Interviewer: The target is a single-stranded DNA-binding protein from Comamonadaceae.

Target sequence: MNLNKVQLIGRLGRKPEIRTFPNGGKVANVSIATTEKWKDRESGQIREHTEWHDLAFNGRLADLVGENLDKGSLVYVEGSLRTRKWKDRETGLDRSKTEVAVDSVQFGPATNPNTRNQERSQADDHGYGYVGDPNLDERAPF

Starting minibinder: GSRYRAFRRAFERLLRRARREGDDELLLAAFTAYFRFRRALNDDDDDDDDDDGGLRRYRFTFQADDGRTYTYYFYRYSQ

Designer: All structures and outcomes here are computed predictions, not laboratory measurements.

Interviewer: Would Y to F at position 70 improve on the starting design?

Designer: No, it's a predicted setback. The binder's Y70, on strand 2, only grazes target P109 and A110, yet removing its hydroxyl leaves no reliable pose. Those light contacts don't explain the loss. The starting design remains the incumbent.

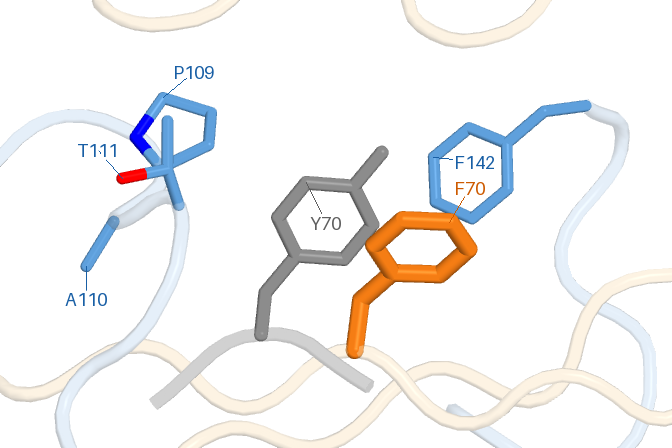
Y to F at position 70 near target P109, A110 and T111, with the old side chain gray, the new one orange and target residues blue. These views use one predicted model apiece and draw its polar contacts as dashes; the discussion ignores those that don't recur across predictions.

Interviewer: How is recognition altered by R to K at position 5, R to Q at 38, D to E at 46 and F to R at 74?

Designer: Predicted recognition worsens, and the pose becomes uncertain. Of these binder residues, only F74 has substantial contacts, resting against target Y76, S104 and Q106. Arginine may suit that patch poorly, but the edit isn't tested alone.

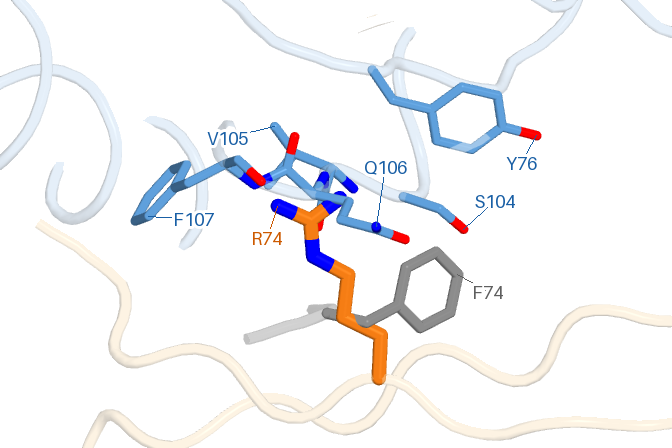
F to R at position 74, overlaid on the earlier pose, with target Y76, S104 and Q106.

Interviewer: Is it bad news to change R to Y at position 5, F to K at 62, T to N at 69 and Y to K at 75?

Designer: Yes, predicted binding suffers, with no convincing pose. The binder's Y75 lies against target L64, V105 and F107 and shares backbone hydrogen bonds with V105. A charge in that greasy patch is my main suspect, since the other positions make little or no contact.

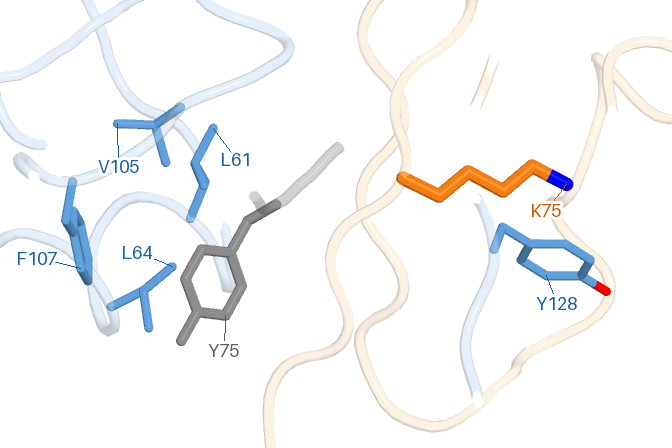
Y to K at position 75, overlaid on the earlier pose, with target L64, V105 and F107.

Interviewer: Would we gain from D to A at position 24, L to H at 28, R to M at 59 and Y to I at 70?

Designer: No, the prediction is a setback, without a dependable pose. On the binder's helix 2, D24 forms a salt bridge with target R11, while L28 nestles among target residues including I9, L74, Y76 and P109. Alanine removes the charge, and histidine brings polarity to a largely hydrophobic surface. Either could hurt, as could losing Y70.

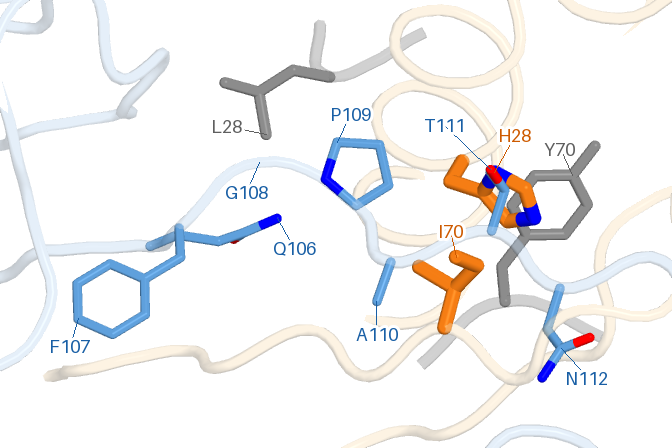
L to H at position 28 and Y to I at 70, overlaid on the earlier pose, with target Q106 through N112.

Interviewer: What happens to recognition with R to F at position 5, E to D at 25, R to K at 56 and R to Q at 68?

Designer: It worsens in the prediction, and no clear pose emerges. The binder's E25 pairs with target R11 and leans on L74. Aspartate keeps the charge but may fall short. The replaced arginines have no consistent target contacts, though their edits could still contribute.

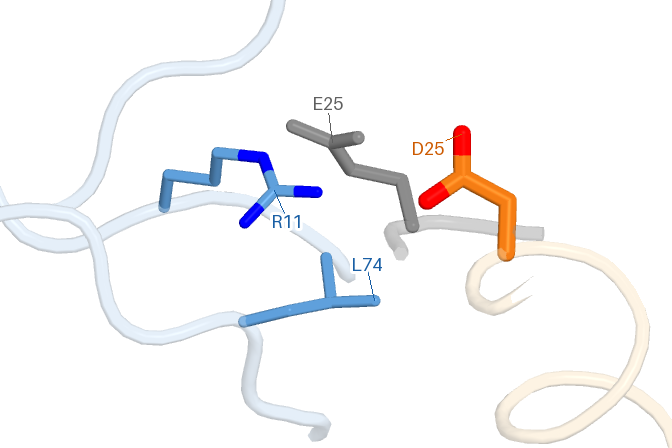
E to D at position 25, with target R11 and L74.

Interviewer: Does T to V at position 69 spell trouble?

Designer: No, the predicted news is neutral. The binder's T69 brushes target N112, and after a shift in pose the similarly sized valine brushes R116. The hydroxyl appears dispensable. The incumbent stays.

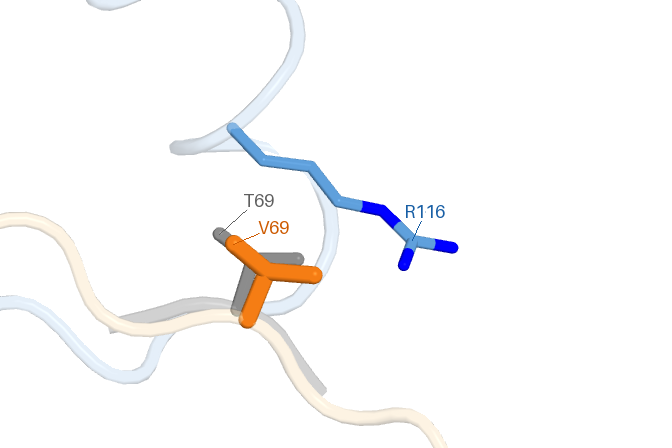
T to V at position 69 near target R116, with the old binder overlaid on the new pose.

Interviewer: Would a mutant with R to M at position 5, R to V at 38, R to K at 56 and Y to I at 77 beat the incumbent?

Designer: No, it's a computed step back, with the pose in doubt. The binder's Y77 hydrogen-bonds to the backbone of target N58, R60 and L61, rests on L61, and pairs backbone to backbone with D103. Isoleucine has neither its reach nor its hydroxyl, a plausible but unisolated cause.

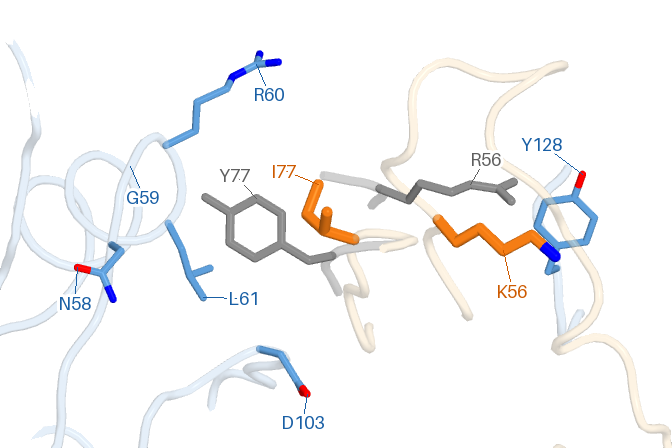
Y to I at position 77 and R to K at 56, overlaid on the earlier pose, with target N58, R60, L61 and D103.

Interviewer: How does Y to R at position 75 affect recognition?

Designer: Modelled recognition worsens, and this edit alone leaves no trustworthy pose. Arginine can still offer backbone hydrogen bonds, so I infer that target L64, V105 and F107 favor an uncharged ring beside them.

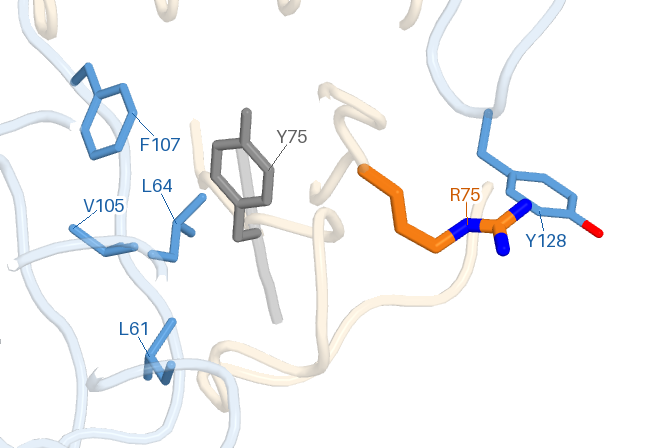
Y to R at position 75, overlaid on the earlier pose, with target L64, V105 and F107.

Interviewer: Is there harm in E to P at position 12, R to E at 36, D to S at 45 and F to M at 60?

Designer: Yes, expected binding suffers, and the placement is unresolved. The binder's R36 hydrogen-bonds to target Y76 and forms a salt bridge with E78, which glutamate would repel. But proline could also disrupt the binder's helix 1, so the blame is uncertain.

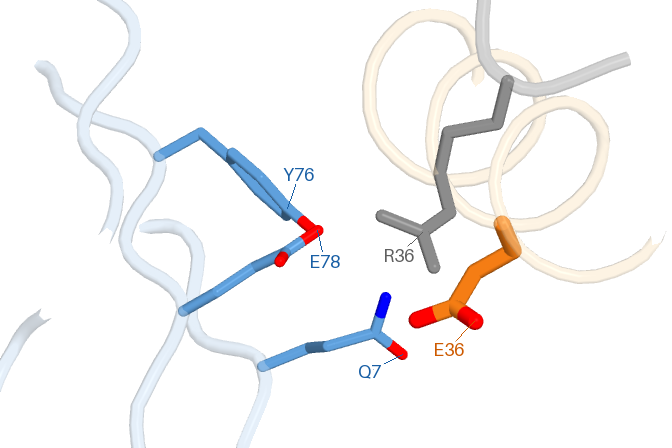
R to E at position 36, overlaid on the earlier pose, with target Q7, Y76 and E78.

Interviewer: Would Y to F at position 34, D to K at 47, L to A at 55 and Y to E at 75 make an upgrade?

Designer: No, they're a predicted setback, lacking a credible pose. The binder's L55, on strand 1, sits against target R60 and L61, and alanine offers much less surface. Glutamate meanwhile puts a charge where binder Y75 meets hydrophobic residues. Both could matter.

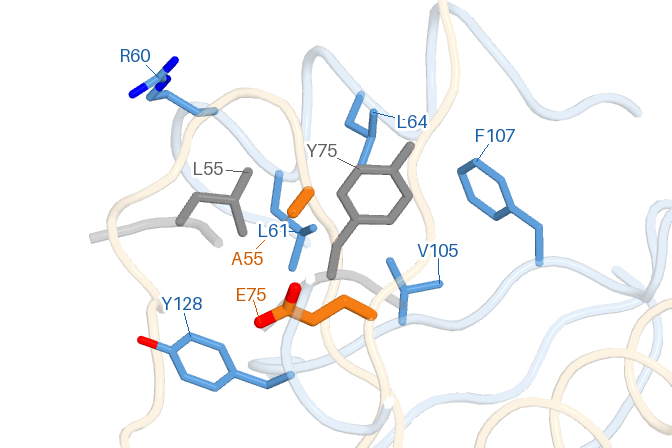
Y to E at position 75 and L to A at 55, overlaid on the earlier pose, with target R60, L61, L64 and F107.

Interviewer: And how does recognition respond to Y to E at position 75 alone?

Designer: It worsens in the model, again without a reliable pose. Both charges have now failed singly, suggesting that the target's L64 and F107 patch needs hydrophobic cover.

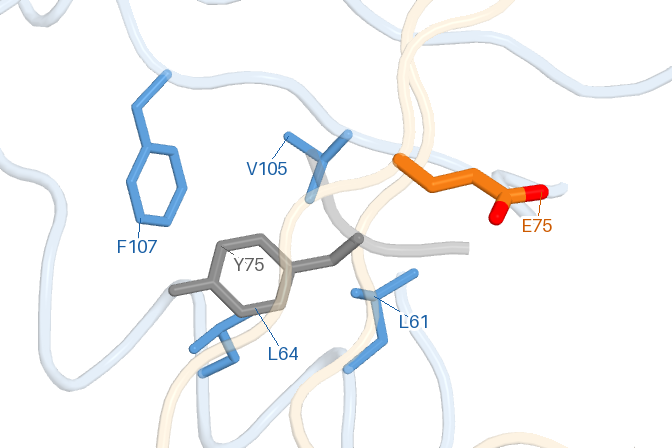
Y to E at position 75, overlaid on the earlier pose, with target L64, V105 and F107.

Interviewer: Is it bad news to combine R to T at position 36, T to L at 69, Y to V at 72 and R to L at 76?

Designer: Yes, predicted binding drops, and no firm pose remains. Threonine cannot reproduce the salt bridge from binder R36 to target E78. The edits also replace binder Y72, which touches target Q106 and P109, and binder R76, which touches S104. Their effects can't be separated.

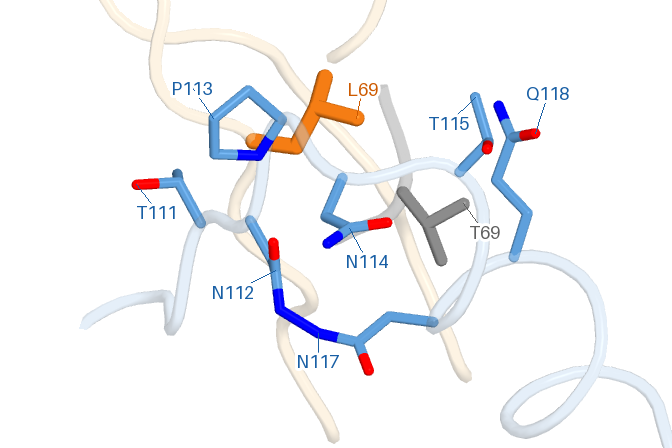
T to L at position 69, overlaid on the earlier pose, with target T111, N112 and P113.

Interviewer: Would we do better with R to K at position 59, G to A at 67, F to Y at 74 and Y to F at 77?

Designer: No, the computed result is worse, with an uncertain pose. The edits look mild, but phenylalanine at binder position 77 lacks a hydroxyl to bond with the target backbone around R60. That fits the isoleucine mutant, though neither isolates the position.

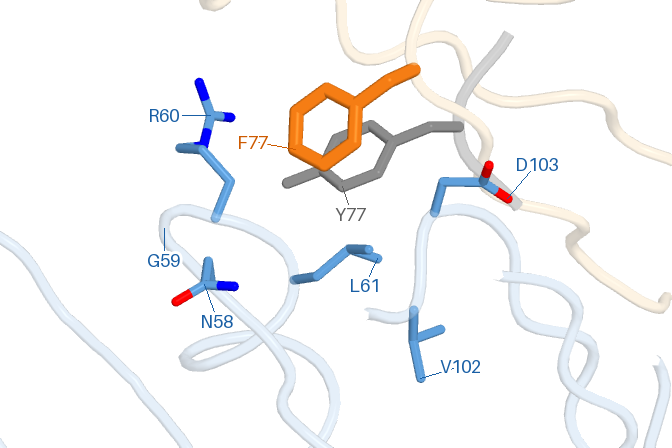
Y to F at position 77, with target N58, G59, R60 and L61.

Interviewer: How does T to V at position 32 change recognition?

Designer: Predicted recognition improves, and this mutant becomes the incumbent. Both side chains, on the binder's helix 2, rest against target Y76, although the pose shifts. Trading a hydroxyl for a methyl probably gives that aromatic ring a better nonpolar partner.

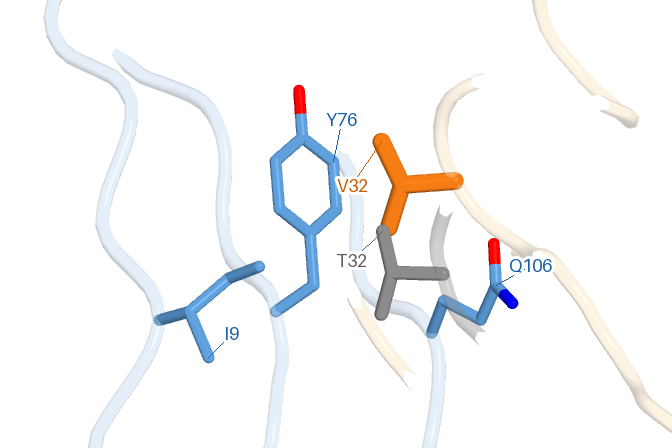
T to V at position 32, with target I9, Y76 and Q106.

Interviewer: With V32 in place, does Y to F at position 34 hurt?

Designer: Yes, predicted binding suffers, so the edit is dropped. The pose moves, but neither side chain at this helix 2 position keeps a contact with the target, leaving the decline unexplained.

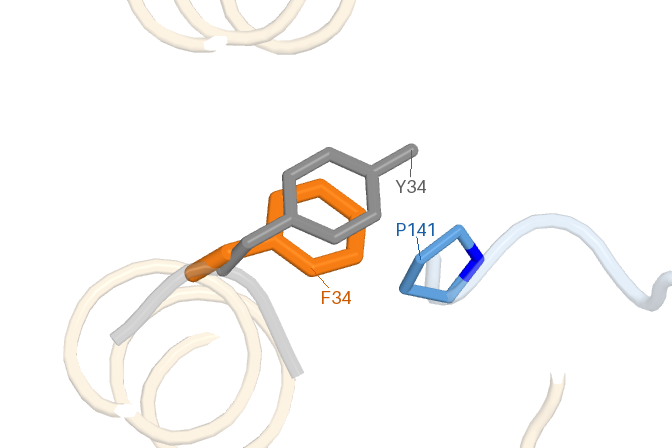
Y to F at position 34, with target P141.

Interviewer: Would D to E at position 24 improve on the incumbent?

Designer: No, it's a large predicted setback, with no dependable pose. The binder's D24 forms a salt bridge with target R11. Glutamate has the same charge, so its extra length may be a poor fit in this arrangement.

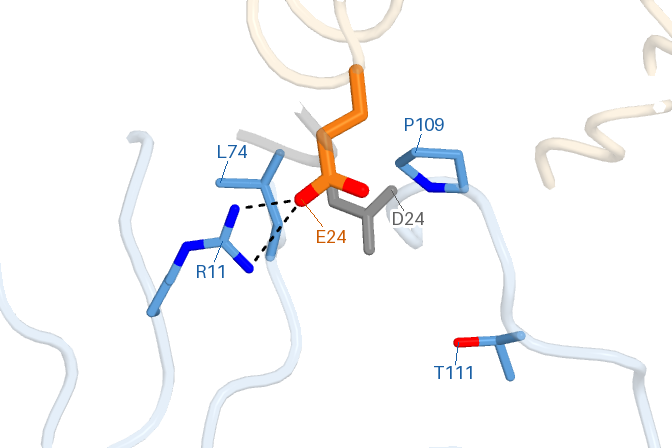
D to E at position 24, with target R11, L74, P109 and T111.

Interviewer: How is recognition altered by D to P at position 44, F to L at 60, Y to A at 72 and F to E at 74?

Designer: Predicted recognition improves greatly, making this the incumbent. Binder positions 44 and 60 have no lasting target contact before or after. A72 still touches target P109, while E74 keeps only Q106 of phenylalanine's former partners, Y76, S104, V105 and Q106.

The pose shifts. Binder F31 now meets target P109, binder T69 pairs backbones with target N112, and binder Y75 gains a backbone hydrogen bond to target S104. Binder E25 loses its salt bridge to target R11. Less bulk on strand 2 may let it settle along the target, but no single edit can take the credit.

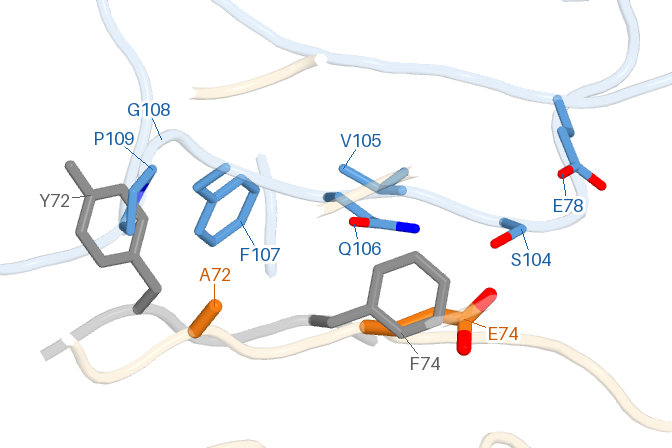
F to E at position 74 and Y to A at 72, with target S104, Q106 and P109.

Interviewer: Which design comes out best overall?

Designer: That mutant, which carries V32, P44, L60, A72 and E74. It is predicted to be far better than the start, with a confidently modelled interface.

Final sequence: GSRYRAFRRAFERLLRRARREGDDELLLAAFVAYFRFRRALNDPDDDDDDDDGGLRRYRLTFQADDGRTYTAYEYRYSQ

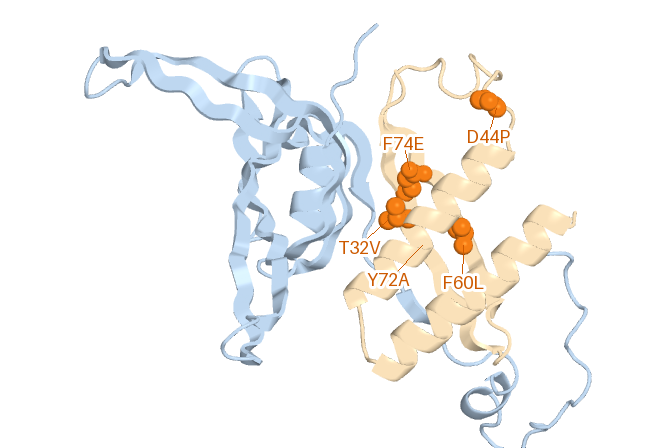
The final complex, with the target pale blue, the binder pale orange and side chains that differ from the start as orange spheres.

Interviewer: What does this target want from a binder?

Designer: The predictions favor a strand that pairs with the target backbone at D103, V105, A110 and N112. On it, binder Y75 supplies a ring for target L64 and F107, and binder Y77 a hydroxyl for the backbone around R60, where binder L55 also rests. Binder Y70 is worth keeping, while positions 72 and 74 accept alanine and glutamate, at least in the final combination.

They also favor a nonpolar helix face: binder L28 against target I9, L74 and Y76, binder V32 against Y76, and binder L27 and F31 against P109. Beside it, binder R36 provides hydrogen bonds to target Q7 and Y76.

On the binder, they argue against charge at 75, lengthening D24, and removing the hydroxyl from Y34 or Y70. More tentatively, since these edits come only in groups, avoid polarity at 28, a smaller side chain at 55, and replacing R36 or Y77.